# Nanobody mutations at the interface with endoribonuclease YoeB

YoeB is a bacterial endoribonuclease, the toxin of a toxin-antitoxin pair. The site considered here spans strand residues and adjoining helices and loops, with a mixture of charged, polar and hydrophobic side chains.

Target sequence: MKVTFTRDGWADYTSWANERATLKRINRMIEEAVRDPAVGIGKPERLSHNLSGYWSRRITDEHRLVYRVRDEELVIVQARYHY

Starting nanobody (VHH) sequence: QLQLVESGGGLVQAGGSMRLSCAASGTINDYRVGWHRQAPGKQRELVARIFWTYTYYDDSVKGRFTISRDNTKNTVYLQMNSLKVEDTAVYYCAAANVLNTPYSPGRLIYWGQGTQVTVSS

Computed backbone of the complex, before any changes:
Amino acid sequence: MKVTFTRDGWADYTSWANERATLKRINRMIEEAVRDPAVGIGKPERLSHNLSGYWSRRITDEHRLVYRVRDEELVIVQARYHY
Amino acid sequence: QLQLVESGGGLVQAGGSMRLSCAASGTINDYRVGWHRQAPGKQRELVARIFWTYTYYDDSVKGRFTISRDNTKNTVYLQMNSLKVEDTAVYYCAAANVLNTPYSPGRLIYWGQGTQVTVSS
Repeated sequence: MKVTFTRDGWADYTSWANERATLKRINRMIEEAVRDPAVGIGKPERLSHNLSGYWSRRITDEHRLVYRVRDEELVIVQARYHY
Repeated sequence: QLQLVESGGGLVQAGGSMRLSCAASGTINDYRVGWHRQAPGKQRELVARIFWTYTYYDDSVKGRFTISRDNTKNTVYLQMNSLKVEDTAVYYCAAANVLNTPYSPGRLIYWGQGTQVTVSS
């Protein structure tokens, strides 16, 4: 499955550069989501019952990894609480 | 392309409540939608924002304001309780497409025309 970062997703991801343990956890989440969007660490949950394709995983109590799965593409939309 | 229409503003006494609505011309599934406000002579500031179930609130409104969405109506609401004179502003609805990539020229944001909220003591 192809991985793409949005502008916000990339900004969030790179903002963790000085938090190595958290960044390692996010990398693991992305690798697991590529294999199966519904299986892996961080309690994967669909954000909607419809076919929107949005999922989340818990990075920490506060922060979420949000990704969208459609057409064999995994798009990283968000990787930090900042909205 | 995406059009946003605010409604629900007006005059309210301090301590009162008001609900703003932002109706979108199309689906908001791929959008982070929020409310901004601008008081006279001040910069526009983010008040609250929602993407599906994830919400953000400015510290000045936490516990008083609640943002929500109605997926069937493509509409986002701002419930404002315990209003203060300091909440007086023009409130703008804004929507940003969450699927913008690094190759985009920047975040594309659609804005409504705004609705006035006036809180009197």

All structures and binding outcomes here come from computation, and none has been checked by experiment. Residues are numbered sequentially along each chain, without an antibody numbering scheme.

On the target, the site includes F5, Y54, R64, V66, R68, V75, V77 and Q78 in strands, R7, D8 and S52 in helices, and T6, L47, S48, H49, Y81, H82 and Y83 in loops. Each candidate adds one mutation to the reference, meaning the best design so far, and is compared with it. The starting nanobody is the first reference.

## R32Y in CDR1

Taken on its own, R32Y appears to strongly disfavor binding in the prediction. In the reference, binder R32 forms a salt bridge with target D8. With tyrosine there, the nanobody cannot be placed on the target with confidence. Tyrosine can donate a hydrogen bond but has no positive charge, so the loss of the pairing with D8 is a likely cause. R32 stays.

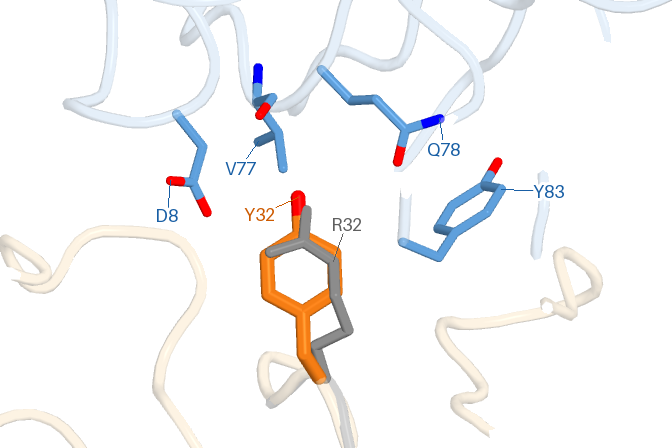
R32Y overlaid on the reference pose, with the old side chain in gray, the new one in orange, and target D8, V77, Q78 and Y83 in blue. Here and below, any dashes link polar atoms that lie close in one sampled model; a bond that most other predictions lack is treated as absent in the text.

## T101W in CDR3

The T101W substitution sharply reduces predicted affinity for the target. Binder T101 only grazes target F5, T6 and R7, yet the tryptophan candidate has no reliable binding pose. A lightly contacting residue does not necessarily have room to grow: the large indole may crowd this stretch of the target or bend CDR3 out of shape. Threonine is kept.

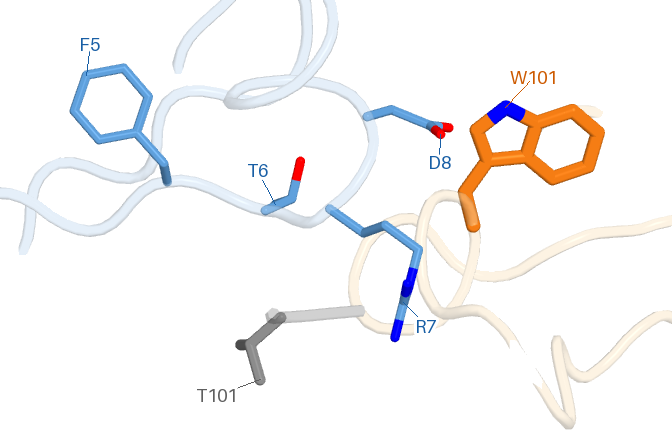
T101W overlaid on the reference pose, with target F5, T6, R7 and D8.

## N100D in CDR3

The N100D change is predicted to help binding. Binder N100 makes a backbone-to-backbone hydrogen bond with target R7. D100 preserves that bond and adds a salt bridge to the same arginine. Aspartate is nearly the same shape as asparagine, so it probably supplies a complementary charge at little cost to the local fit.

Elsewhere, packing is lost between binder R49 and target Y83, and between binder Y54 and target S56, but the balance is still favorable. N100D is carried forward, and this candidate becomes the reference.

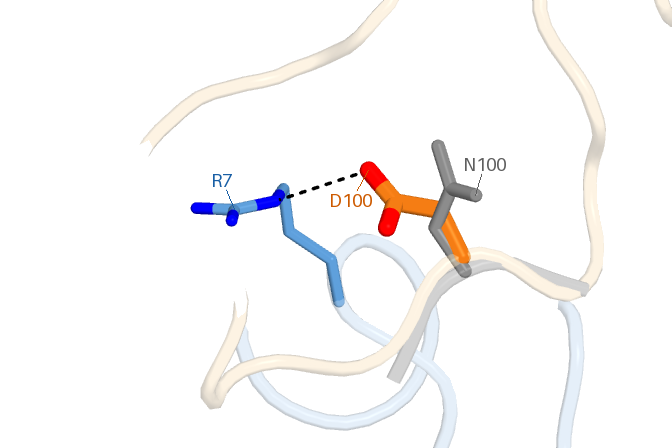
N100D beside target R7.

## A96E in CDR3

For the A96E variant, the computed binding affinity holds steady. Binder A96 has no consistent contact with the target, while glutamate brings a negative charge near target D8. Like charges repel, but these may be too far apart or too exposed to water for it to matter much. The reference is unchanged.

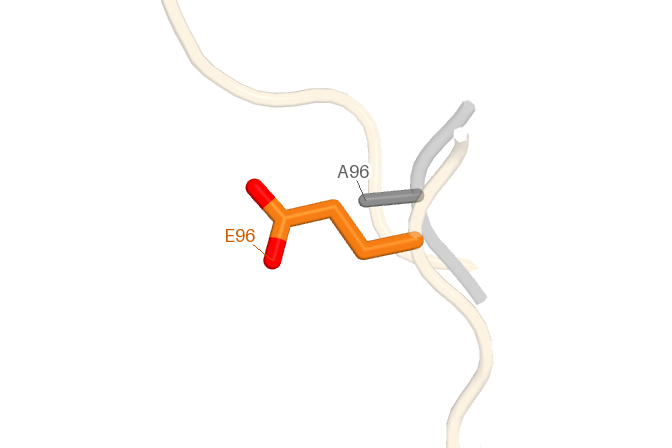
A96E in close-up, with no target residue near enough to be drawn.

## L99G in CDR3

Following L99G, the complex with the target is expected to be far less stable. Binder L99 rests against target R68, whose long side chain offers a hydrocarbon surface as well as a charge. The glycine candidate yields no trustworthy pose. Glycine both removes the packing side chain and loosens the backbone, and either effect could contribute. L99 remains.

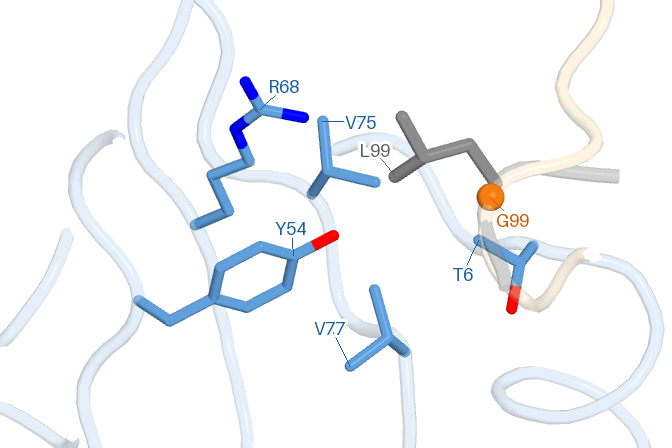
L99G with target T6, Y54, R68, V75 and V77.

## V98L in CDR3

Taken on its own, V98L appears to weigh heavily against binding in the model. Binder V98 sits against Y54 and V77 on the target's strands, and with leucine the bound arrangement becomes uncertain. Both residues are hydrophobic, but leucine is longer and branches farther from the backbone. This suggests a close fit in which shape matters as much as hydrophobicity. Valine is retained.

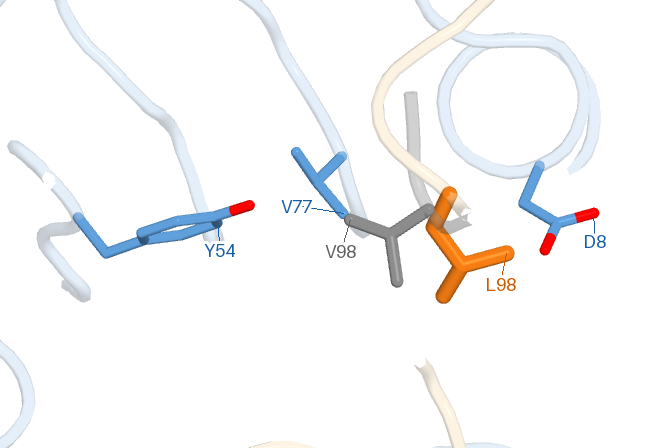
V98L with target D8, Y54 and V77.

## T53V in CDR2

The T53V substitution is about neutral with respect to predicted affinity for the target. Binder T53 just brushes target L47, and valine makes no lasting contact. Exchanging a hydroxyl for a methyl group preserves size and branching, and the position seems too peripheral for the change in polarity to count. The mutation is not carried forward.

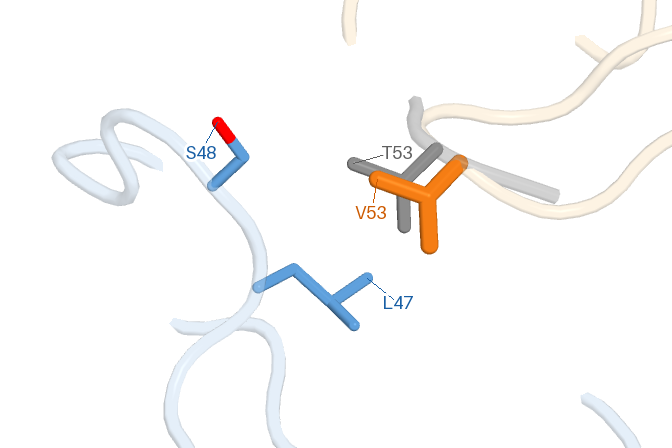
T53V with target L47 and S48.

## S104Q in CDR3

The S104Q change is computed to be roughly neutral for binding. Binder residue 104 hydrogen-bonds to target R7 through its backbone, whether it is serine or glutamine, which plausibly explains the tolerance for a longer side chain. The backbone of binder G106 also gains a hydrogen bond to R7, without a clear overall benefit. The reference keeps S104.

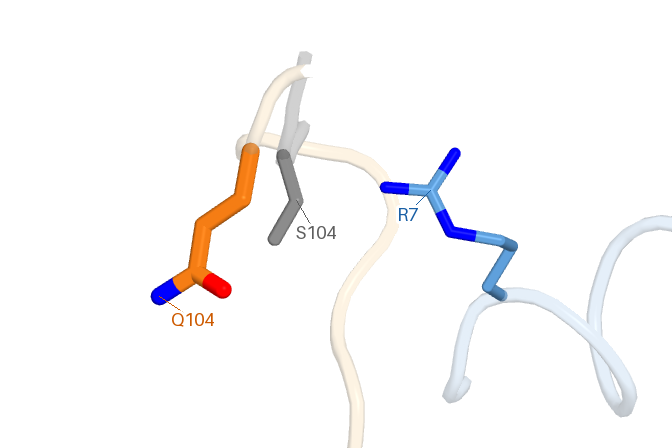
S104Q beside target R7.

## L99I in CDR3

For the L99I variant, the predicted binding affinity declines. Isoleucine still lies against target R68, as leucine does, but neighboring contacts shift. Binder D100 trades its backbone-to-backbone hydrogen bond with target R7 for a different bond to the R7 backbone, and binder P102 loses its packing against target T6 and R7.

Isoleucine branches right next to the backbone and may push the loop into a less suitable shape. A mutation can therefore keep its own contact while disturbing those nearby. Leucine stays.

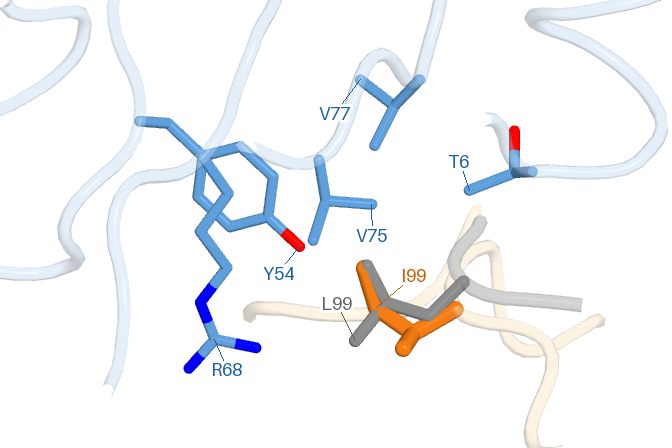
L99I with target T6, Y54, R68, V75 and V77.

## W52Q in CDR2

Following W52Q, the modelled complex with the target is much less stable. In the reference, binder W52 lies against target S48 and S52, whereas the glycine-free polar replacement, glutamine, gives no dependable pose. Glutamine could in principle hydrogen-bond to serines, but it lacks the broad, rigid face of the indole, which is probably what this patch favors. W52 is kept.

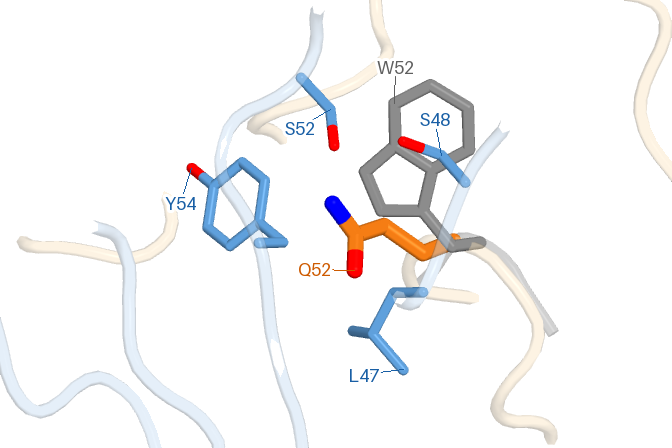
W52Q overlaid on the reference pose, with target L47, S48, S52 and Y54.

## R107E in CDR3

Taken on its own, R107E appears to disfavor binding in the prediction. Binder R107 forms a salt bridge with target D8 in the reference. Glutamate gives that up and makes only glancing contact with target R7. The reversed charge seems to lose an acidic partner without pairing with the basic residue next to it. The reference retains R107.

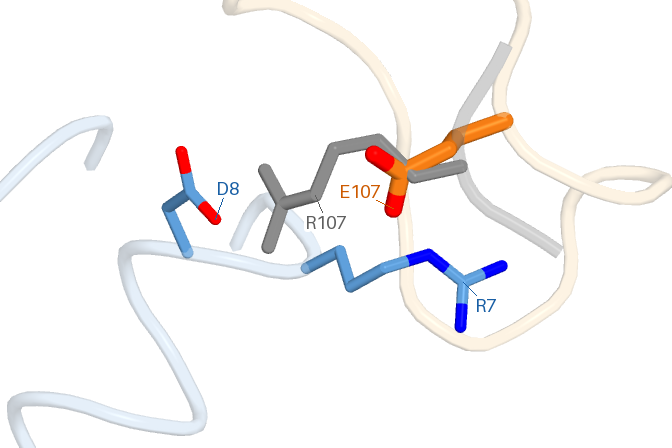
R107E with target R7 and D8.

## L99S in CDR3

The L99S substitution greatly reduces computed affinity for the target. The leucine that meets target R68 gives way to a small polar side chain, and no convincing pose emerges. Together with the glycine and isoleucine candidates, this suggests that binder position 99 needs hydrophobic bulk, preferably in the shape of leucine. Removing the bulk costs more than rearranging it. L99 again stays.

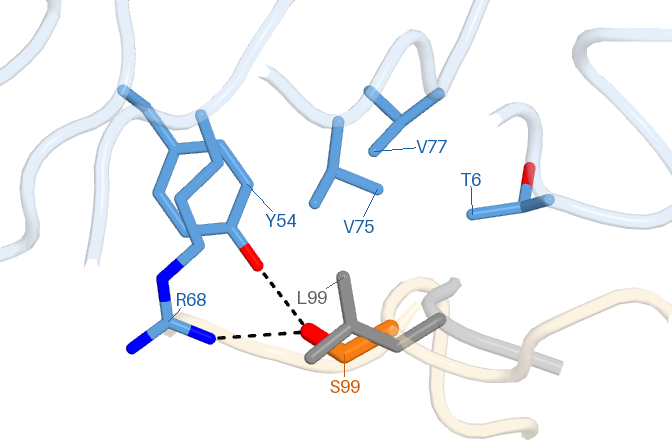
L99S with target T6, Y54, R68, V75 and V77.

## D100K in CDR3

The D100K change is expected to hurt binding. Lysine maintains the backbone-to-backbone hydrogen bond with target R7 but cannot form the aspartate's salt bridge. The bridge between binder R107 and target D8 also disappears, while binder R49 regains its packing against target Y83. The lost charge pairs likely outweigh that recovery, and D100 remains.

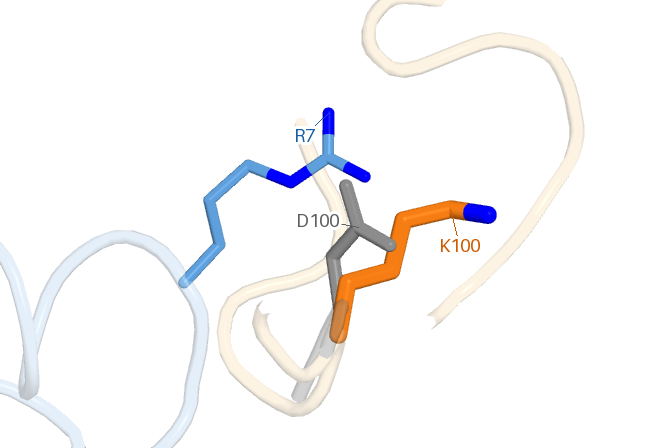
D100K beside target R7.

## G106D in CDR3

For the G106D variant, the modelled binding affinity is essentially unchanged. Both glycine and aspartate at binder position 106 only skim target R7, and no salt bridge forms. An acid near this arginine apparently needs the right distance and orientation to be useful. The reference keeps glycine.

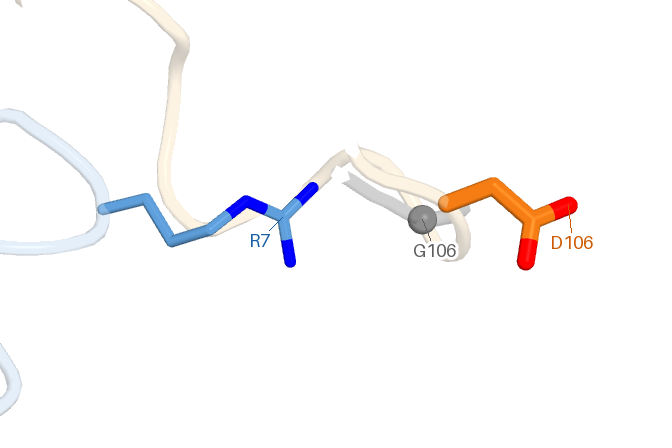
G106D beside target R7.

## D100S in CDR3

Following D100S, the complex with the target is predicted to be far less stable. Binder D100 holds target R7 through a salt bridge and a backbone hydrogen bond, while the serine candidate cannot be positioned reliably. Loss of the negative charge may contribute, but asparagine and lysine also lack it and still support the backbone bond. The contacts do not explain why serine fares worse than lysine. Aspartate is retained.

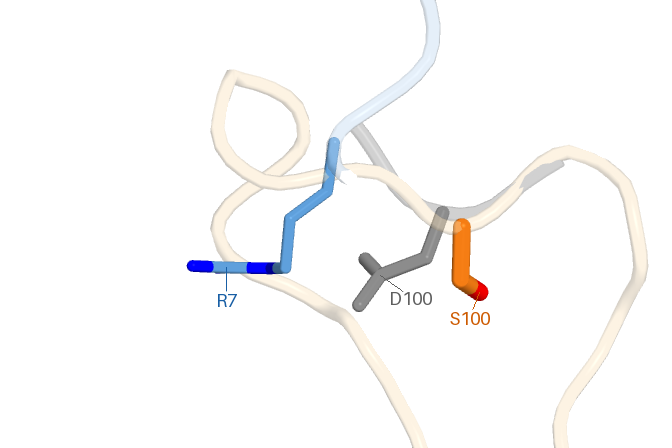
D100S overlaid on the reference pose, with target R7.

## Y54L in CDR2

Taken on its own, Y54L appears to strongly favor binding in the model. Binder Y54 lies against target L47, R64 and V66 and hydrogen-bonds to target S56. Leucine keeps only the packing with L47, and the gains appear elsewhere. Binder R32 adds a hydrogen bond to target Q78, binder F51 reaches target V66, and binder Y56 settles against target Y81. Binder W52 loses its packing with target S52.

The smaller side chain may let the nanobody seat itself more favorably while preserving a hydrophobic match with L47. A well-connected residue is thus not always the best one for the interface as a whole. Y54L is carried forward.

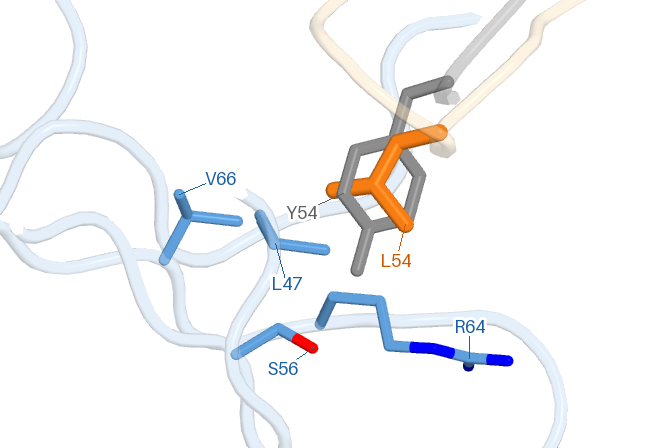
Y54L with target L47, S56, R64 and V66.

## The design with Y54L and N100D

The best design of the series combines Y54L and N100D. Its predicted binding ranks far above that of the starting nanobody, although confidence in the modelled interface is only moderate.

Final nanobody sequence: QLQLVESGGGLVQAGGSMRLSCAASGTINDYRVGWHRQAPGKQRELVARIFWTLTYYDDSVKGRFTISRDNTKNTVYLQMNSLKVEDTAVYYCAAANVLDTPYSPGRLIYWGQGTQVTVSS

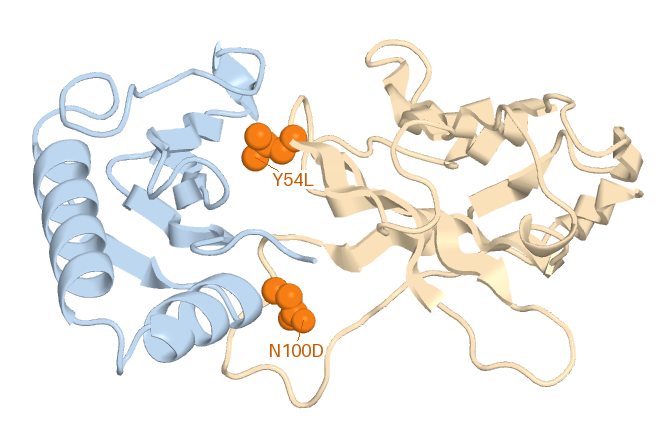
The whole final complex, with the target in pale blue, the binder in pale orange, and the side chains changed by Y54L and N100D as orange spheres.

## What YoeB wants from a binder

Around target R7 and D8, the predictions favor precisely placed complementary charges: aspartate at binder position 100 for R7, and arginines at binder positions 32 and 107 for D8. Backbone hydrogen bonds from binder D100 and S104, along with packing by P102, complete the contact with R7.

On the target's strands, they favor hydrophobic side chains of particular shapes, with binder V98 against target Y54 and V77, and binder L99 against target R68. In CDR2, they favor tryptophan at 52 over target L47 and S48, and leucine in place of tyrosine at 54. Binder D30, L46, R49, F51 and Y56 also contact the target in the final model, but no candidate tests them.

The predictions argue against removing the paired charges, shrinking binder residues 52 or 99, reshaping the side chains at 98 or 99, and putting a residue as bulky as tryptophan at 101. The mutations tried at binder positions 53, 96, 104 and 106 make little predicted difference, so these look like the more tolerant places to vary.